# Interface mutations in a minibinder against an E2 ubiquitin-conjugating enzyme

The target is a eukaryotic E2 ubiquitin-conjugating enzyme.

Target sequence: MAASQASLLLQKQLKDLCKRPVDGFSAGLVDETNVFKWNVTIMGPPDTLYDGGFFNASMSFPSNYPQSPPTVKFTSEMWHPNVYEDGTVCISILHPPGEDPNGYEHASERWSPVHTVESIVLSIISMLSSPNDESPANVDAAKEWRETRDEFRRKVRRCVRRSQEML

Starting binder sequence: EEVLTPAQAEERFRRMMRRIARRFDYEDADLDEVEGLVDELERFAARYLTSPFLLRLARIVIRHMRRKIRERRRARQ

Predicted structure:
């Protein structure tokens, strides 16, 4: 049976990451027979509230990858404006192309077939460094980020400790 | 020489990581002791881990901890 385009591309990306590791995360398959489901451990970026954390996430790829983005979901507890309470990551590059109220900039920042596992995870690391509270997935976390930063910090530091305990 | 299944090696590796994190969490942590635990983790990973994912995870944990130890040593000077 011939492998699909999506499967071949994902196998190449896995091989590339094994040959040339990227600092800040480790990625692999949940099940070696299924290239469409990955696990990732993301190190909390240094000099952020997430520093010291080792956060687990899953990536689920659609059969028409790279035309459609994967879904990325933290399986470790995460408190962040751009992460739903169920762990689902909500950033622009994971949103399918479509109409954008601002038009010109959001179109360039939405999903594009050129994104890879590496570029997606690096974007998530960037998200951890720079929360975007303008269109939050977690309204309570966004409010704390804006208005009660100490409370936000306390909840994030609890997530960090739990990620170390669950590691 | 101990023989470990891949699952046993993974579990022990994760326990070693948790121990390092807990020992480093103390403000007055013995940094030579923590560094020794990181060195032990490195040797364990090289000898017993076969998963490319876990080997890469070991690399990022070890580099992270060595950086944090250096930072704290400088701060204590």
């Amino acid at each position: 049976m011939a492998a699909s385009q999506a499967s071949l591309l994902l196998q190449k990306q896995l091989k590339d990451l094994c040959k040339r590791p990227v600092d800040g995360f480790s990625a692999g398959l949940v099940d070696e027979t299924n290239v469409f489901k990955w696990n990732v451990t993301i190190m909390g970026p240094p000099d952020t509230l997430y520093d010291g954390g080792f956060f687990n996430a899953s990536m689920s790829f659609p059969s028409n990858y790279p035309q459609s983005p994967p879904t990325v979901k933290f399986t470790s507890e995460m408190w962040h404006p751009n992460v739903y309470e169920d762990g689902t990551v909500c950033i622009s590059i994971l949103h399918p192309p479509g109409e954008d109220p601002n038009g010109y900039e959001h179109a360039s920042e939405r999903w594009s077939p050129v994104h890879t596992v590496e570029s997606i995870v690096l974007s998530i690391i960037s998200m951890l460094s720079s929360p975007n509270d303008e269109s939050p997935a977690n309204v309570d976390a966004a409010k704390e980020w804006r208005e009660t930063r100490d409370e936000f910090r306390r909840k994030v530091r609890r997530c960090v400790r739990r990620s170390q305990e669950m590691l | 020489e101990e023989v470990l299944t891949p699952a046993q090696a993974e579990e022990r590796f994760r326990r070693m990581m948790r121990r390092i994190a807990r020992r480093f969490d103390y403000e007055d942590a013995d940094l030579d002791e923590v560094e020794g635990l990181v060195d032990e983790l490195e040797r364990f990973a090289a000898r017993y881990l076969t998963s490319p994912f876990l080997l890469r995870l070991a690399r990022i944990v070890i580099r992270h901890m060595r950086r944090k130890i250096r930072e704290r040593r400088r701060a204590r000077q």

All structures and outcomes described here are computational predictions, untested by experiment.

## Helix 3 and the target's C-terminus

Trial 1 makes Lys68Ser in binder helix 3, replacing a lysine that forms a salt bridge with target Asp51. The modelled interface deteriorates sharply, so the starting design remains the baseline, the best design so far on which each mutation is made. Serine only grazes target Pro46 and Asp51, the binder shifts, and its Phe53 loses a backbone hydrogen bond to target Ser26. The salt bridge probably helps hold the helix in position.

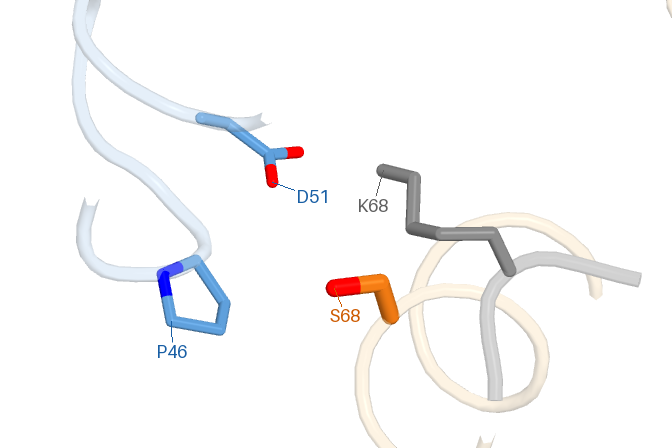
Lys68Ser near target Pro46 and Asp51, with the old side chain in gray, the new one in orange and target residues in blue. Only one of the repeated predictions is pictured each time, with dashes for its possible hydrogen bonds; the text follows the consensus of the predictions, so the two can differ.

In trial 2, Leu57Ala shortens a helix 3 side chain that rests against target Thr41. The mutation is predicted to be strongly deleterious. No reliable binding arrangement emerges, which suggests that a methyl group cannot fill the space leucine occupies.

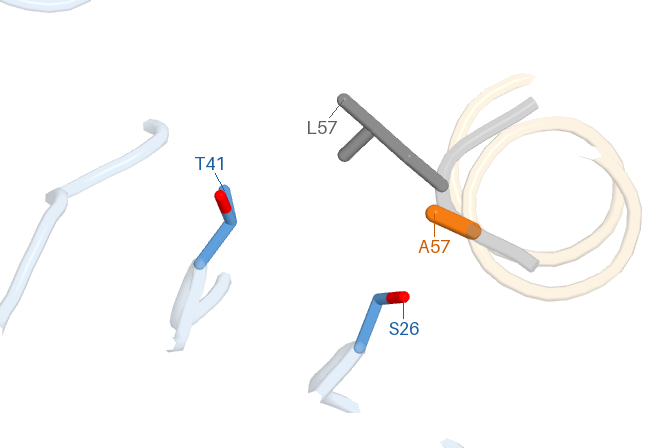
Leu57Ala overlaid on the baseline pose, with target Ser26 and Thr41.

Trial 3 introduces His64Phe, where the helix 3 histidine touches target Met43 and Phe54. This variant is predicted to bind more weakly. The new ring keeps target Phe54 but trades Met43 for Gly52, and binder Arg18 loses contact with target Glu165. An aromatic ring alone apparently does not reproduce the fit of the smaller, polar histidine.

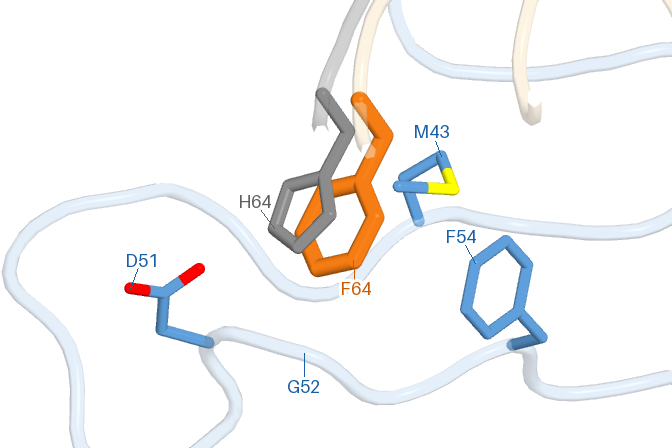
His64Phe with target Met43, Asp51, Gly52 and Phe54.

Trial 4 tests Arg18Tyr in helix 1, where arginine lies against target Glu165 and hydrogen-bonds to the backbone of the target's C-terminal Leu167. The modelled interface deteriorates greatly, and the binder cannot be placed with confidence. A flexible, positive side chain plausibly suits this acidic chain end better than a rigid, neutral ring.

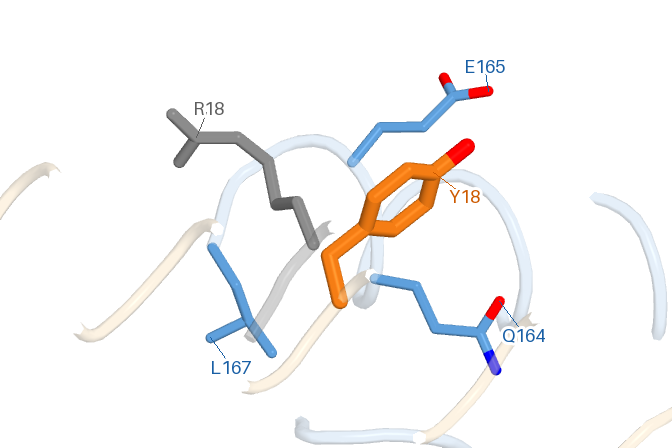
Arg18Tyr beside target Gln164, Glu165 and Leu167.

## The target's strands and flanking loops

In trial 5, Leu57Ile changes the branching of the side chain that meets target Thr41. Much weaker binding is predicted, with no dependable pose. Because the two residues are equal in size and similarly hydrophobic, the likely cause is shape, or the lower helix preference of isoleucine.

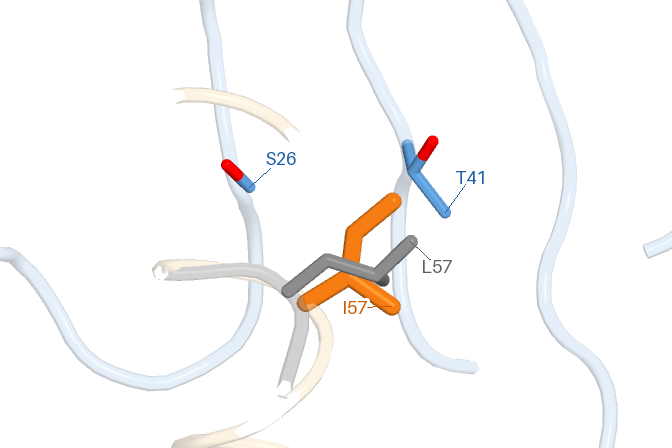
Leu57Ile superimposed on the baseline pose, near target Ser26 and Thr41.

Trial 6 makes Ile60Arg at a helix 3 position that contacts target Phe25. The mutation is predicted to be highly deleterious. The complex is too uncertain for new contacts to be assigned, but a long, charged side chain is probably costly to bury against this aromatic residue.

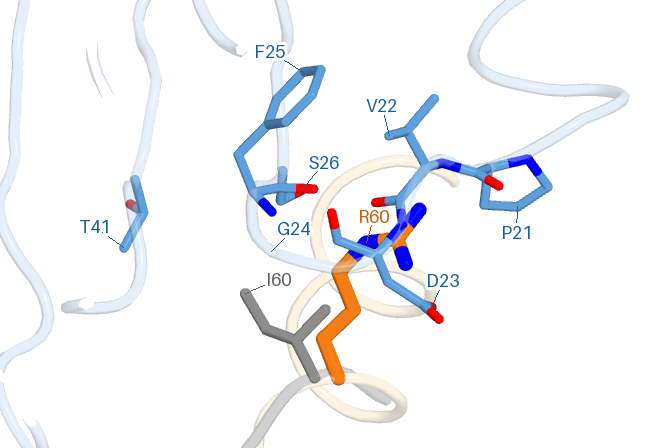
Ile60Arg laid onto the baseline pose, with target Pro21 through Ser26 and Thr41.

Trial 7, His64Arg, returns to the histidine lying on target Met43 and Phe54. The modelled interface deteriorates. Arginine retains target Met43 and hydrogen-bonds to the backbone of target Gly44, but it leaves target Phe54, while binder Ile60 loses target Phe25. Neither replacement at position 64 touches both of histidine's partners, which may explain both results.

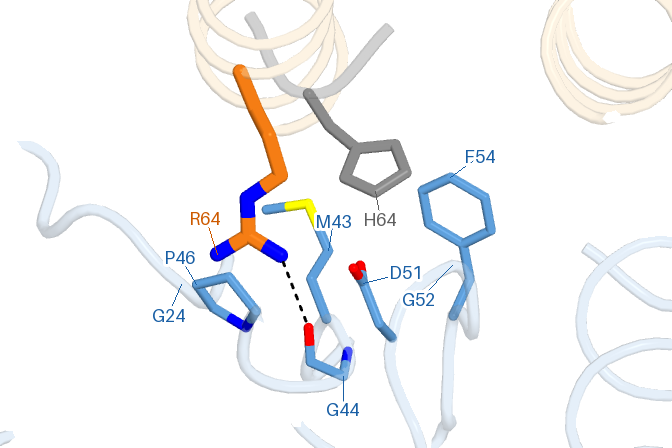
His64Arg among target residues including Met43, Gly44 and Phe54.

In trial 8, Arg56Glu reverses the charge of a helix 3 residue that touches target Pro21 and Ser26. Binding is predicted to be weaker. Glutamate touches the same residues, so the contacts do not explain the result. One possibility is that an acid is poorly suited to the nearby backbone carbonyls of the target.

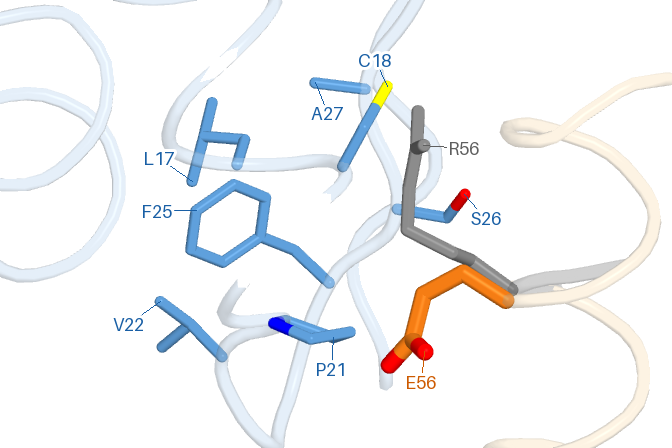
Arg56Glu with target Pro21, Ser26 and their neighbours.

Trial 9 makes Lys68Leu, substituting a hydrophobic residue for the salt-bridge partner of target Asp51. The modelled interface deteriorates severely, leaving no trustworthy pose. Together with the serine result, this suggests that the position needs lysine's charge and reach.

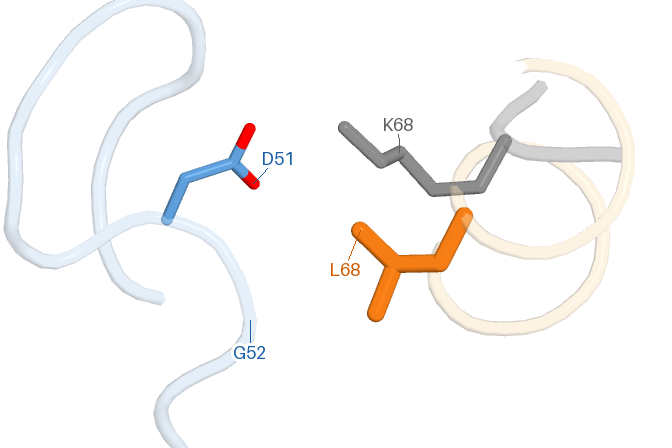
Lys68Leu beside target Asp51 and Gly52.

In trial 10, Leu57Tyr puts an aromatic ring in place of the leucine on target Thr41. The variant is predicted to bind far more weakly, and its placement is uncertain. Smaller, differently branched and larger residues have all fared badly here, implying a site closely matched to leucine.

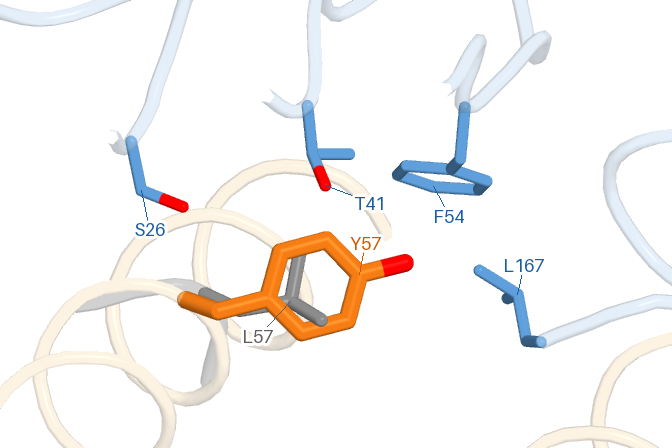
Leu57Tyr with target Ser26, Thr41, Phe54 and Leu167.

Trial 11 introduces Arg14Phe in helix 1, where arginine leans on target Leu167. The mutation is predicted to be strongly deleterious, and the baseline is still the starting design. No convincing complex forms in the prediction. Although phenylalanine could in principle contact a leucine, arginine's flexibility or its charge near the target's C-terminus may matter more.

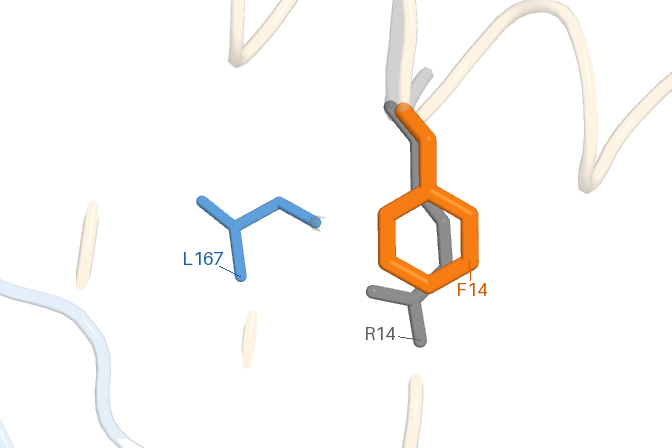
Arg14Phe next to target Leu167.

## The target loop around Asp23

Trial 12 makes Arg63Asp, reversing the charge of a helix 3 residue that forms a salt bridge with target Asp23. The modelled interface improves, and this variant becomes the baseline. The new aspartate has no persistent contact with the target, while binder Arg56 gains a hydrogen bond to target Ser26. The salt bridge is evidently dispensable in the model. Releasing it may let the helix settle better, although the contacts explain the gain only in part.

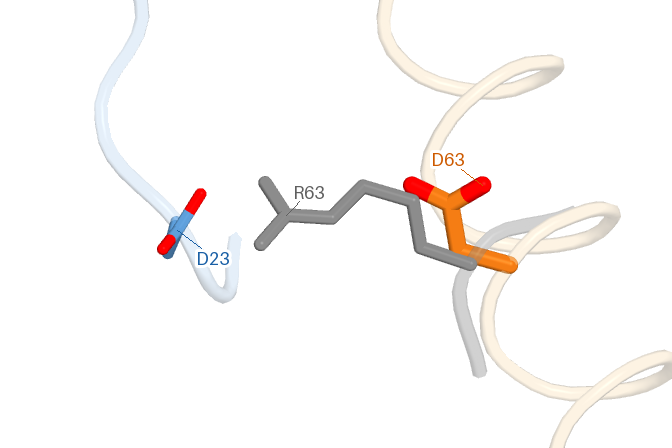
Arg63Asp with target Asp23.

Trial 13 adds Arg56His. In the current baseline, this arginine touches target Pro21 and hydrogen-bonds to target Ser26 and the backbone of target Ala27. The variant is predicted to bind more tightly, and the mutation is carried forward with Arg63Asp. Histidine nestles against target Pro21, Val22 and Ser26 and hydrogen-bonds to the backbone of target Val22 and Phe25. Its compact, polar ring seems well placed to satisfy the exposed backbone of this loop.

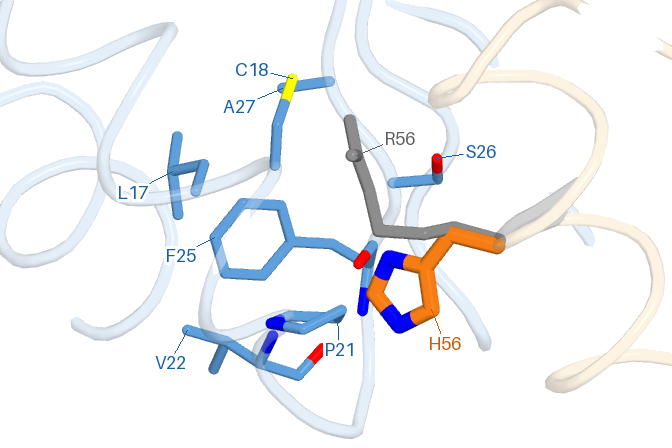
Arg56His with target residues including Pro21, Val22, Phe25, Ser26 and Ala27.

## The target surface around Phe54 and Phe25

In trial 14, Val61Phe enlarges a helix 3 residue in contact with target Phe54. The mutation is predicted to be beneficial and joins the baseline. Phenylalanine keeps that contact and also reaches target Leu167, although binder His56 no longer presses against target Val22. The larger ring probably fills hydrophobic space that valine leaves open.

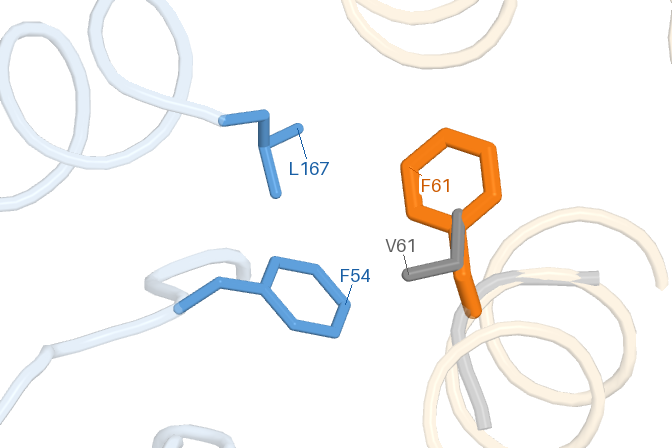
Val61Phe with target Phe54 and Leu167.

Trial 15 tests His56Gln, replacing the histidine that touches target Pro21 and Ser26 and hydrogen-bonds to the backbone of target Val22 and Phe25. The mutation is predicted to be neutral, so histidine stays. Glutamine reproduces all these interactions, while binder Ile60 exchanges target Ser26 and Met43 for Phe54. The backbone hydrogen bonds therefore appear to matter more than the ring itself.

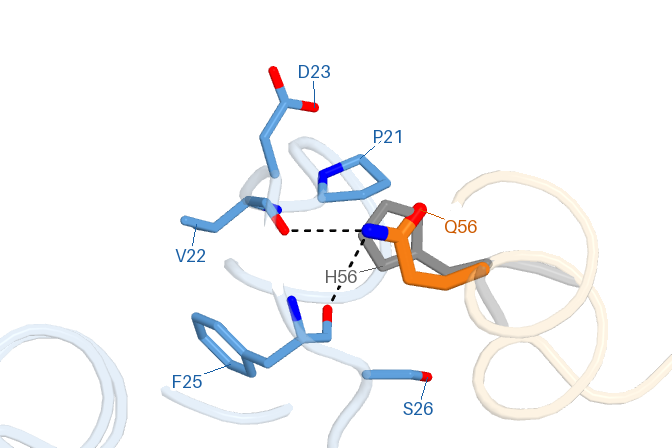
His56Gln with target Pro21, Val22, Asp23, Phe25 and Ser26.

Trial 16 makes Ile60Met, where isoleucine now contacts target Phe25, Ser26 and Met43. The modelled interface is about as good as before, and the baseline keeps isoleucine. Methionine lies against target Gly24, Phe25 and Ser26, and neither it nor binder His64 touches target Met43. The site seems to accept another uncharged, hydrophobic side chain that still covers target Phe25.

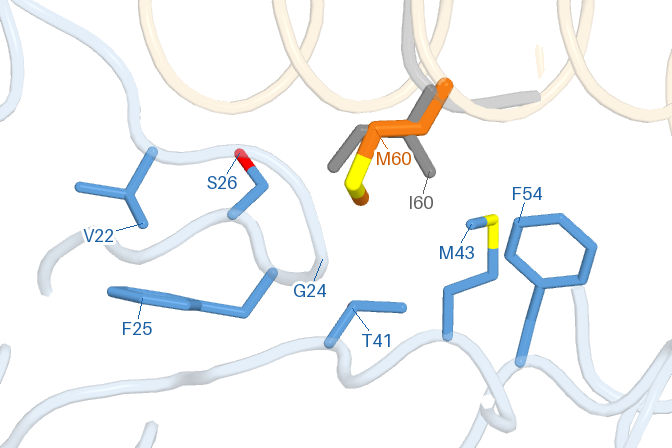
Ile60Met among target residues including Gly24, Phe25, Ser26 and Met43.

## The interface as a whole

The best design is that of trial 14, which combines Arg56His, Val61Phe and Arg63Asp. Its interface is modelled with confidence, and it is predicted to bind much more tightly than the starting design.

Final binder sequence: EEVLTPAQAEERFRRMMRRIARRFDYEDADLDEVEGLVDELERFAARYLTSPFLLHLARIFIDHMRRKIRERRRARQ

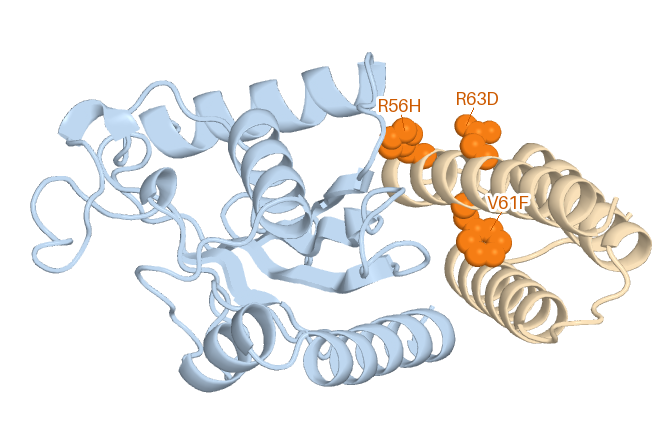
The final complex, with the target in pale blue, the binder in pale orange and the side chains that differ from the start as orange spheres.

The predictions favor a binder that lays helix 3 across the target's strands with a closely fitted, largely hydrophobic face. This means leucine at binder position 57 against target Thr41, isoleucine or methionine at 60 against target Phe25, phenylalanine at 61 reaching target Phe54 and Leu167, and histidine at 64 spanning target Met43 and Phe54. Binder Phe53 also lies along target Ser26 to Gly28, although no trial tests it.

Around this face, the predictions favor histidine or glutamine at binder position 56 to hydrogen-bond with the target backbone, and lysine at 68 to pair with target Asp51, which binder Arg67 also engages in the final model. In helix 1, they favor keeping Arg14 and Arg18 against the target's C-terminus. At binder position 63, aspartate is preferred to arginine despite the lost salt bridge, so a modelled ion pair is not always worth preserving.

The changes to avoid, by these predictions, are altering the size or branching of binder Leu57, placing arginine at 60 or glutamate at 56, replacing His64 with phenylalanine or arginine, removing the charge at 68, and exchanging Arg14 or Arg18 for an aromatic residue.